# Mutating a nanobody against bacterial thioredoxin

Target, bacterial thioredoxin: MSNTVKVTDDTFKAEVLESDVPVIVDFWATWCGPCLQIAPILEELAGEYAGKVKIAKLDSDENPAITAAYGVVSIPTLNFYSGGELVKSIVGGRPKRILVEEIDALLS

Starting nanobody, numbered sequentially along the chain: QVQLQESGGGLVQPGGSLRLSCAASGSIFSILDMGWYRQAPGKQREQVATITSDGSIKYADSVKGRFTISRDNAKNTVYLQMNSLKPEDTAVYYCNAWWSDTPGIIYRSWGQGTQVTVSS

Predicted complex (target, then binder):
Amino acid sequence: MSNTVKVTDDTFKAEVLESDVPVIVDFWATWCGPCLQIAPILEELAGEYAGKVKIAKLDSDENPAITAAYGVVSIPTLNFYSGGELVKSIVGGRPKRILVEEIDALLS
Amino acid sequence: QVQLQESGGGLVQPGGSLRLSCAASGSIFSILDMGWYRQAPGKQREQVATITSDGSIKYADSVKGRFTISRDNAKNTVYLQMNSLKPEDTAVYYCNAWWSDTPGIIYRSWGQGTQVTVSS
Repeated sequence: MSNTVKVTDDTFKAEVLESDVPVIVDFWATWCGPCLQIAPILEELAGEYAGKVKIAKLDSDENPAITAAYGVVSIPTLNFYSGGELVKSIVGGRPKRILVEEIDALLS
Repeated sequence: QVQLQESGGGLVQPGGSLRLSCAASGSIFSILDMGWYRQAPGKQREQVATITSDGSIKYADSVKGRFTISRDNAKNTVYLQMNSLKPEDTAVYYCNAWWSDTPGIIYRSWGQGTQVTVSS
């Protein structure tokens, strides 16, 4: 069972912008090695921060509208949303401890 | 940084053929992996065919045997020859390219798309 939430161009507003908690969106693709390397870390964090943060995954090949709207031209990209607004963007994979620091800062 | 321009779309009858072209600008064509994707109204964009910089090719099951991807390094261009076209192939076709020059980061560029309509 996955702790992360799949989102698409059609569900982004409801799942991300209208979320009651901050949302981290992972822009990825199935062929992207670095994207696949951070996926287990994101699953762990989604479980550890359940109820405090939602971690969503958006396949950038399949979802061109949201990908273009936020200017995502490289992957993996982690976009942090709070209150319906993009508040931070991280390009490239990061170790788990760095992502924990960023999530804790987002929640403080 | 990499600019892509598609051409060759149009209206065609079932069973017909079209050849799409994607011209890439920039000095890094030799390291680009490139591909064709398509998006029909109300559907998600899907991969059709890819060709790596070293010539490895993959096709979606739905187009195998009907579509052929190729590249011409002298013209910085990738082609999609589409034969035996079906109404189900109707979509906007997008060229893309991807490359990496920084560990852990993959860059992508997309063309603006060209419409293919298969209708009697």

All structures and outcomes here were computed from predictions of the binding interface, not measured.

## 1. Gly104Tyr

Gly104, in the binder's CDR3 loop, only brushed target Pro34, Ile75, Pro76, Gly92 and Gly93. With tyrosine there, predicted engagement of the target intensified, and this variant became the baseline.

Tyr104 made a backbone-to-backbone hydrogen bond with target Gly93. Binder Arg45 also gained a hydrogen bond to the backbone of target Ser60, and binder Ile106 reached target Cys32. Since the Gly93 bond used main-chain atoms, tyrosine may have helped by steadying a loop that glycine left flexible.

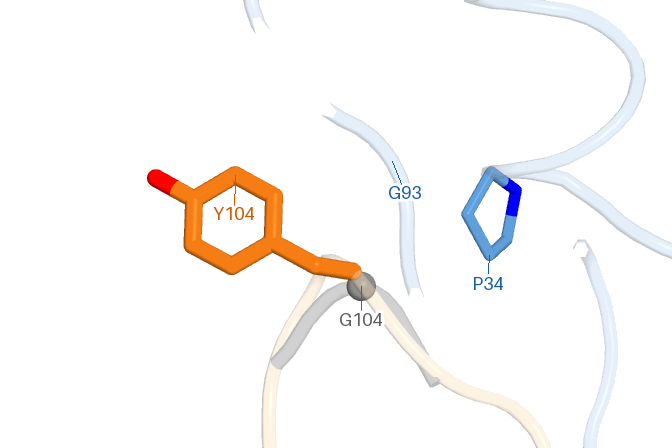
Gly104Tyr beside target Pro34 and Gly93, with the old residue gray, the new one orange and target residues blue. Each close-up shows one of several predicted models, with close polar atoms joined by dashes; the text goes by what most predictions agree on, which may be fewer bonds.

## 2. Pro103Asp/Tyr107Phe

In CDR3, Pro103 grazed target Pro34 and Gln37, while Tyr107 grazed target Val73 and Ser74. After these mutations, the binder showed a large loss in predicted affinity relative to the baseline.

No reliable bound structure emerged. Losing proline's rigidity, adding a negative charge or removing tyrosine's hydroxyl could each have contributed.

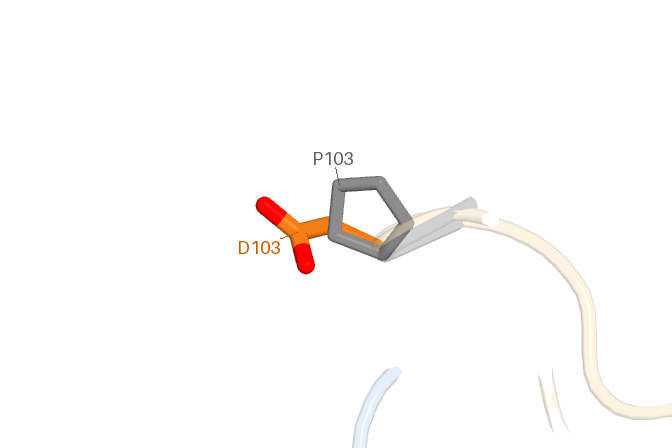
Pro103Asp, with no target residue near enough to be drawn.

## 3. Ile106Val

Binder Ile106 rested against target Trp31, Cys32 and Pro34, and its backbone hydrogen-bonded to that of target Ile75. Valine rendered the binder less potent than the baseline in the prediction.

Val106 kept those partners. Elsewhere, binder Trp110 met target Asp61, and binder Arg45 lost its bond to target Ser60. Shortening the side chain by one carbon may have shifted how this binder sat.

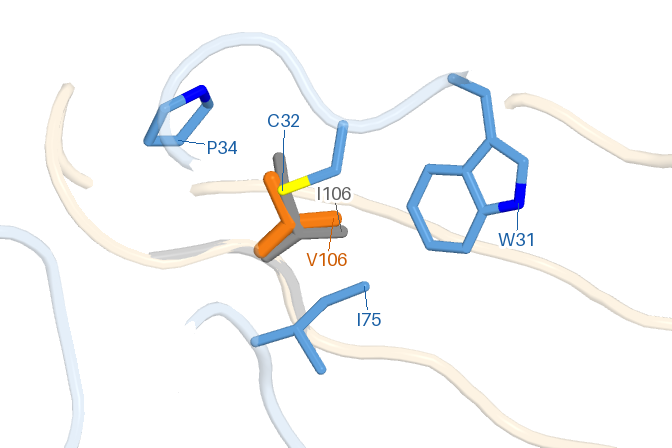
Ile106Val among target Trp31, Cys32, Pro34 and Ile75.

## 4. Tyr104Leu/Arg108Ser

Binder Tyr104 held the backbone bond to target Gly93. Arg108, also in CDR3, lay against target Trp31, hydrogen-bonded to Ser60, formed a salt bridge with Asp61 and paired backbones with Val73. Predicted engagement by the double variant waned sharply.

The binder could not be placed with confidence. Serine is probably too short to cover target Trp31, but its effect could not be separated from leucine's.

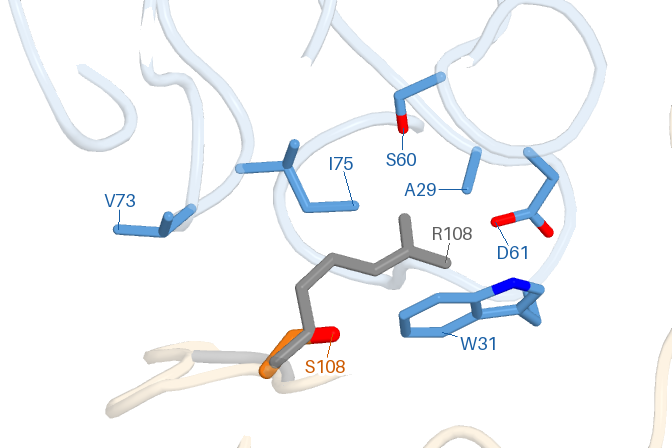
Arg108Ser, laid onto the earlier design's pose, near target Trp31, Ser60, Asp61 and Val73.

## 5. Ile105Tyr

Ile105 of CDR3 sat against target Val91, a strand residue, and the adjoining Gly92. After the mutation, computed affinity fell far below the baseline's.

Tyr105 kept these neighbours and added target Ser74, while binder Arg45 lost its bond to target Ser60. The bulky ring may have nudged the binder out of position, so touching more of the target need not mean a better fit.

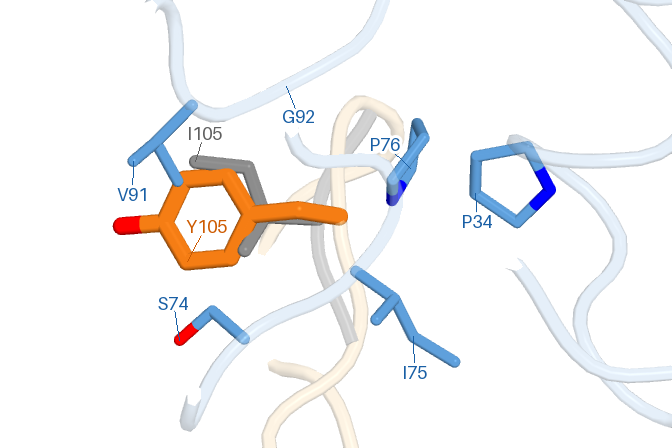
Ile105Tyr with target Ser74, Pro76, Val91 and Gly92.

## 6. Arg108Pro

Binder Arg108 contacted target Trp31, Ser60 and Asp61, and bonded to Val73 through its backbone. Proline was predicted to make the binder far less potent at binding the target.

The complex had no dependable pose. Proline lacks a backbone NH and restricts the chain's shape, which plausibly interfered with pairing to target Val73.

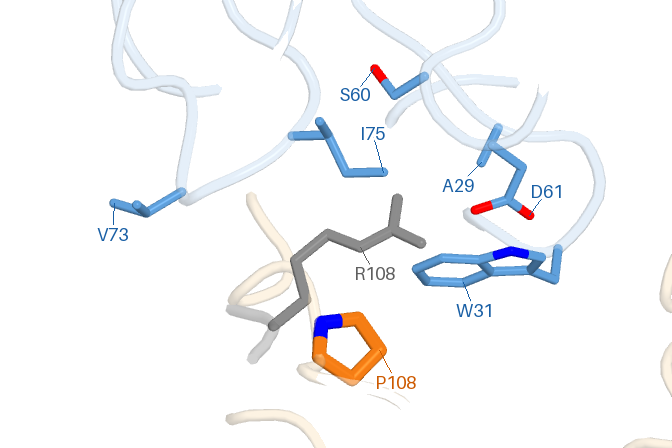
Arg108Pro near target Trp31, Ser60, Asp61 and Val73.

## 7. Tyr104Met

Binder Tyr104 met the target through its backbone bond with Gly93. Modelled engagement by the methionine variant dropped steeply.

No trustworthy arrangement was found. Methionine offers the same backbone atoms, so the contacts did not explain the loss. The aromatic ring may have supported the loop's shape in a way that a flexible chain could not.

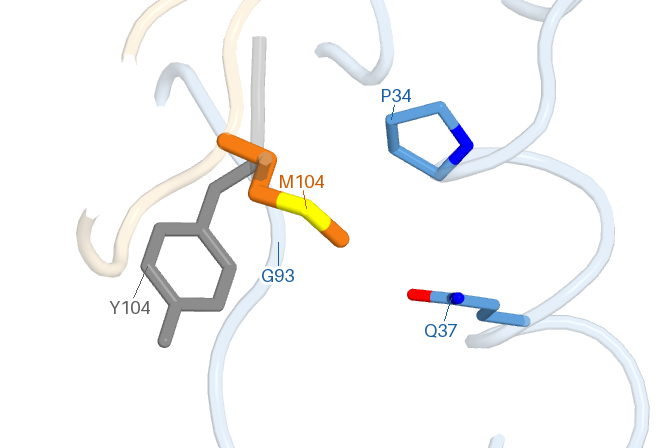
Tyr104Met beside target Pro34, Gln37 and Gly93.

## 8. Tyr107Leu

Binder Tyr107 made only glancing contact with target Val73 and Ser74. After the change to leucine, the binder lost much of its predicted affinity.

Its placement became uncertain, which such light contacts hardly explained. One possibility is that this position suits a long side chain with a polar tip better than a purely hydrophobic one.

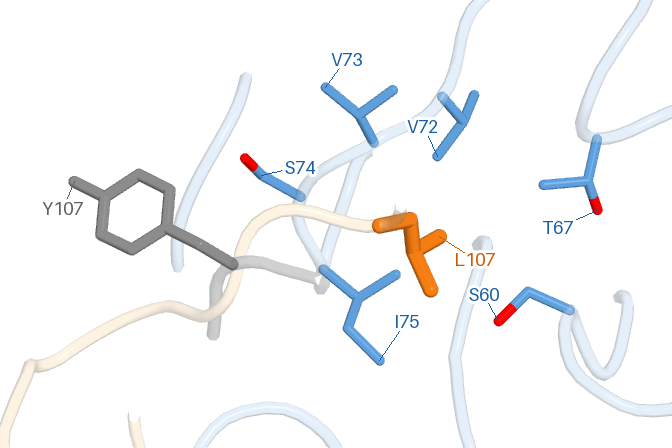
Tyr107Leu, superimposed on the earlier design's pose, near target Val72, Val73 and Ser74.

## 9. Arg108His

Binder Arg108 spanned target Trp31, Ser60 and Asp61 from its backbone anchor at Val73. Histidine left the binder far less potent than the baseline, according to the prediction.

There was no convincing pose to inspect. A short, rigid, polar ring may have been unable to lie along target Trp31 as arginine's flexible chain did.

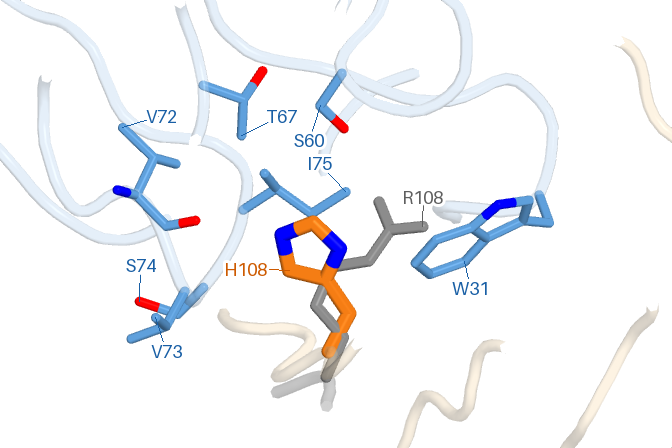
Arg108His with target Trp31, Ser60, Val73 and Ile75.

## 10. Tyr107Arg

Binder Tyr107 skimmed target Val73 and Ser74. Predicted engagement by the arginine variant strengthened, and the mutation joined Gly104Tyr in the baseline.

Arg107 touched the same residues just as lightly, while framework Arg45 gained a backbone-to-backbone hydrogen bond with target Glu62. The local contacts did not account for the gain. Arginine's charged tip may have suited a partly exposed position or been attracted to this acidic target.

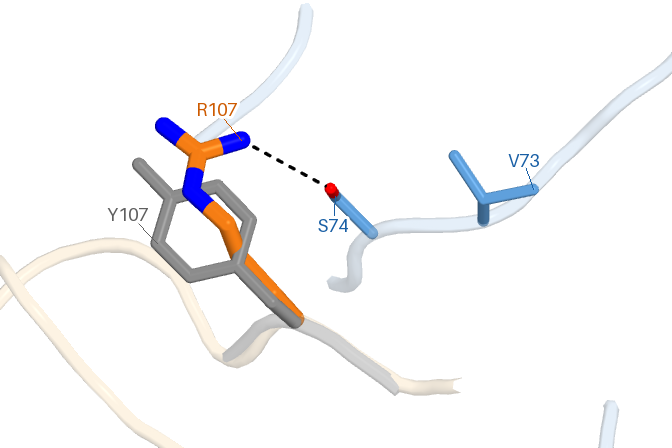
Tyr107Arg beside target Val73 and Ser74.

## 11. Ile106Val

Now next to Arg107, binder Ile106 still lay against target Trp31, Cys32 and Pro34 and paired backbones with Ile75. After the mutation, the binder showed a large loss in computed affinity.

Val106 kept everything except target Trp31. Binder Trp110 reached target Asp61, but binder Gln44 left target Glu62 and binder Arg45 lost its bond to target Ser60. With these neighbours in the loop, the smaller side chain apparently loosened the fit around target Trp31.

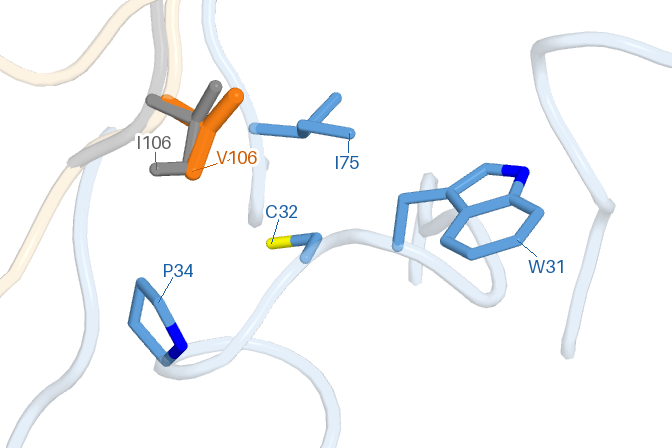
Ile106Val with target Trp31, Cys32, Pro34 and Ile75.

## 12. Arg108Lys

Binder Arg108 combined packing against target Trp31 with polar bonds to Ser60, Asp61 and Val73. Lysine was predicted to render the binder much less potent than the baseline.

Lys108 preserved those bonds, salt bridge included, but leaned on target Ile75 instead of Trp31. The framework contacts shifted as in variant 11. Positive charge was evidently not enough, and covering target Trp31 may have mattered more.

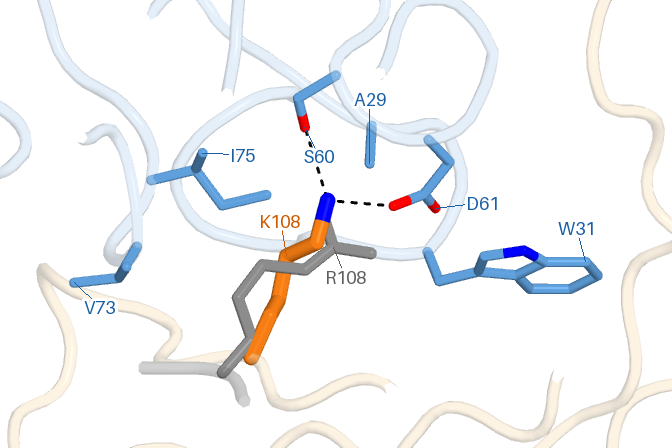
Arg108Lys among target Trp31, Ser60, Asp61, Val73 and Ile75.

## 13. Ser100Trp

Ser100 in CDR3 had no consistent contact with the target. Predicted engagement by the tryptophan variant weakened greatly.

Trp100 reached target Pro34, so the contacts alone gave no reason for the decline. Such a large ring may have crowded the loop or disturbed its conformation.

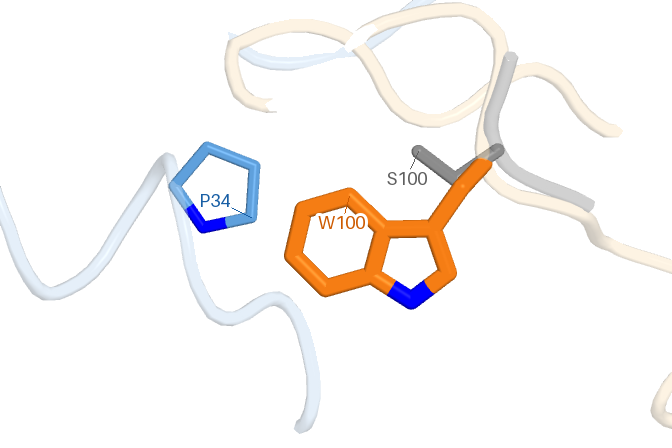
Ser100Trp beside target Pro34.

## 14. Trp98Tyr/Ser100Trp

Trp98 of CDR3 leaned against target Trp31, while binder Ser100 had no lasting partner on the target. After both mutations, expected affinity was far below the baseline's.

No bound arrangement could be trusted. Ser100Trp had been very damaging alone, so this variant said little about tyrosine at binder position 98.

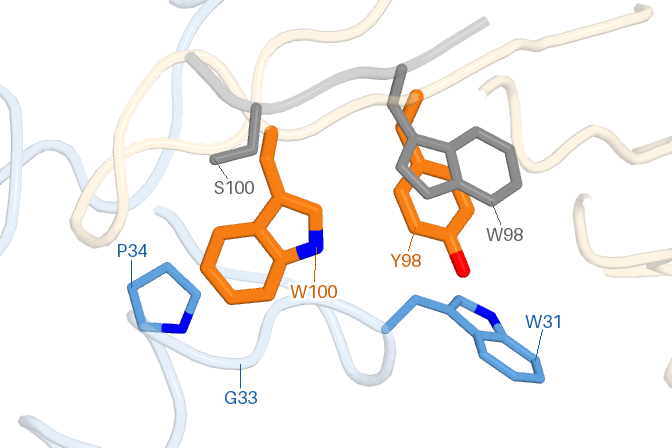
Trp98Tyr/Ser100Trp near target Trp31, Gly33 and Pro34.

## 15. Ile106Val/Arg108Met

Binder Ile106 contacted target Trp31, Cys32, Pro34 and Ile75, and binder Arg108 contacted target Trp31, Ser60, Asp61 and Val73. Together, the mutations made the binder far more potent in the prediction, and both entered the baseline.

Met108 gave up the Ser60 hydrogen bond and the Asp61 salt bridge. It nestled among target Trp31, Val72, Val73 and Ile75, keeping the backbone bond to Val73. Val106 retained isoleucine's partners, and binder Trp110 settled against target Asp61.

Ile106Val alone had hurt this same baseline, which points to methionine as the source of the gain, either by itself or in concert with valine. Its flexible, nonpolar chain probably suited this hydrophobic patch and avoided the cost of stripping water from a charged group.

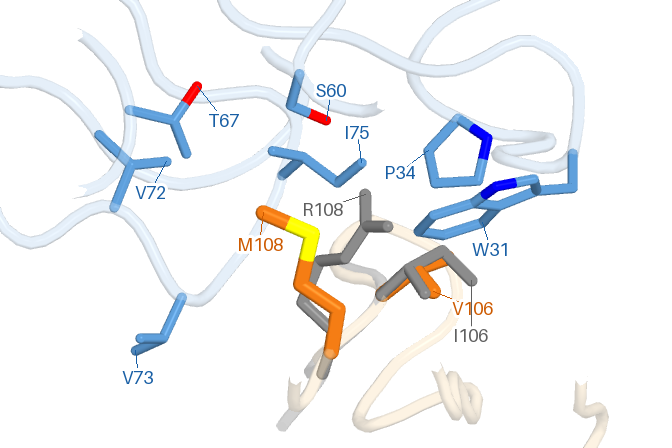
Ile106Val/Arg108Met among target Trp31, Pro34, Val72, Val73 and Ile75.

## 16. Trp98Tyr/Met108Ala

Binder Trp98 and Met108 both touched target Trp31, with methionine also reaching Val72, Val73 and Ile75. Computed engagement by this variant waned severely.

Ala108 kept only the backbone bond to target Val73. Tyr98 contacted target Trp31, Asp61 and Ile75, hydrogen-bonding to Asp61. Target Trp31 gained binder Asp33 and Thr50 as neighbours but lost its packing with binder Val106 and its hydrogen bond with binder Tyr37. Vacating the hydrophobic patch probably outweighed the additions, though neither mutation was tested alone.

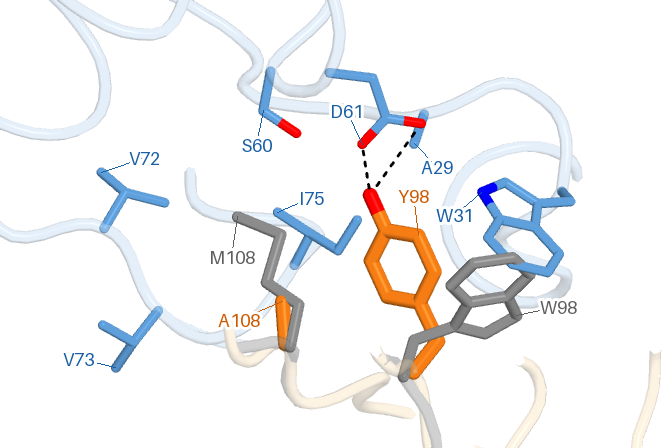
Trp98Tyr/Met108Ala with target Trp31, Asp61, Val72, Val73 and Ile75.

## 17. Pro103Ile

Binder Pro103 lightly touched target Pro34 and Gln37, both in a helix. After the mutation, predicted affinity was roughly level with the baseline's, and proline was retained.

Ile103 only brushed target Pro34. This peripheral position apparently accepted another nonpolar residue without offering it much to pack against.

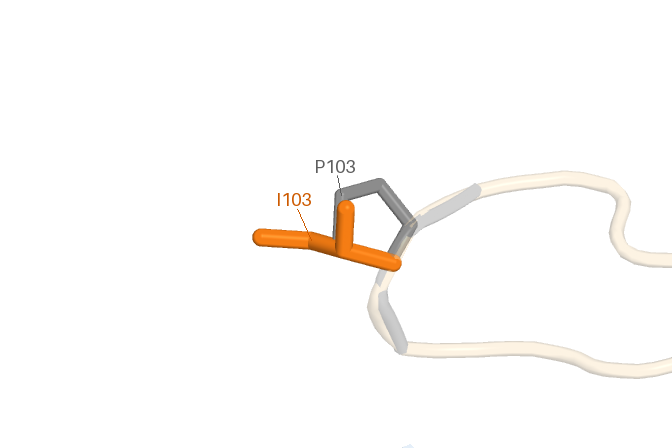
Pro103Ile, with no target residue close enough to show.

## 18. Tyr104Lys

Binder Tyr104 still paired its backbone with target Gly93. Lysine was expected to leave the binder far less potent than the baseline.

Lys104 kept that bond and even packed against Gly93, so lost contacts were not the explanation. As with methionine here, a flexible chain may have failed to support the loop as the ring did.

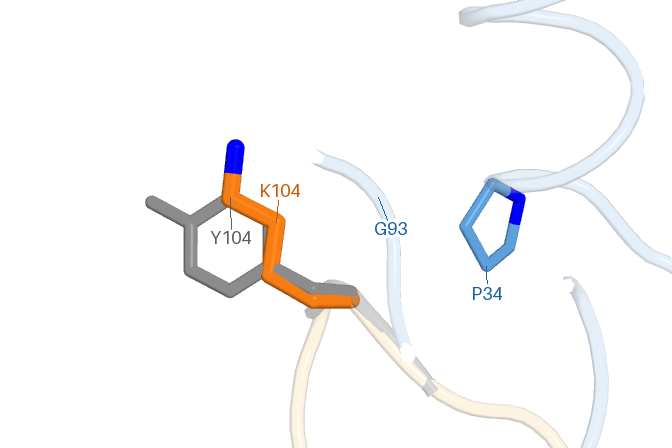
Tyr104Lys beside target Pro34 and Gly93.

## The final design

The best design was variant 15, carrying Gly104Tyr/Ile106Val/Tyr107Arg/Arg108Met. It was predicted to bind far better than the starting nanobody, with a confidently modelled interface.

Final sequence: QVQLQESGGGLVQPGGSLRLSCAASGSIFSILDMGWYRQAPGKQREQVATITSDGSIKYADSVKGRFTISRDNAKNTVYLQMNSLKPEDTAVYYCNAWWSDTPYIVRMSWGQGTQVTVSS

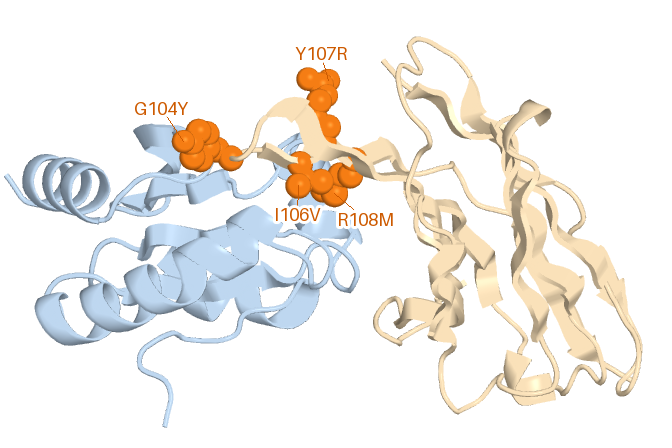
The whole final complex, with the target pale blue, the binder pale orange and side chains that differ from the start as orange spheres.

## What this target wants from a binder

The predictions favored a CDR3 whose backbone at positions 104, 106 and 108 hydrogen-bonded to target Gly93, Ile75 and Val73, respectively. Binder Trp98, Val106 and Met108 gathered around target Trp31, and nonpolar methionine at 108 appeared preferable to a salt bridge. Valine at 106 was favored only alongside that methionine; with Arg108, isoleucine did better.

Elsewhere in the loop, the predictions preferred aromatic tyrosine at 104, compact hydrophobic isoleucine at 105 and arginine at 107. Framework Tyr37, Gln44, Arg45 and Trp110 contacted the target stretch from Ser60 to Pro64, though they were never varied.

The predictions disfavored methionine or lysine at binder position 104, bulky rings at 100 and 105, leucine at 107, and proline, histidine or lysine at 108. Small residues at 108 also fared badly, but were tried only alongside other mutations.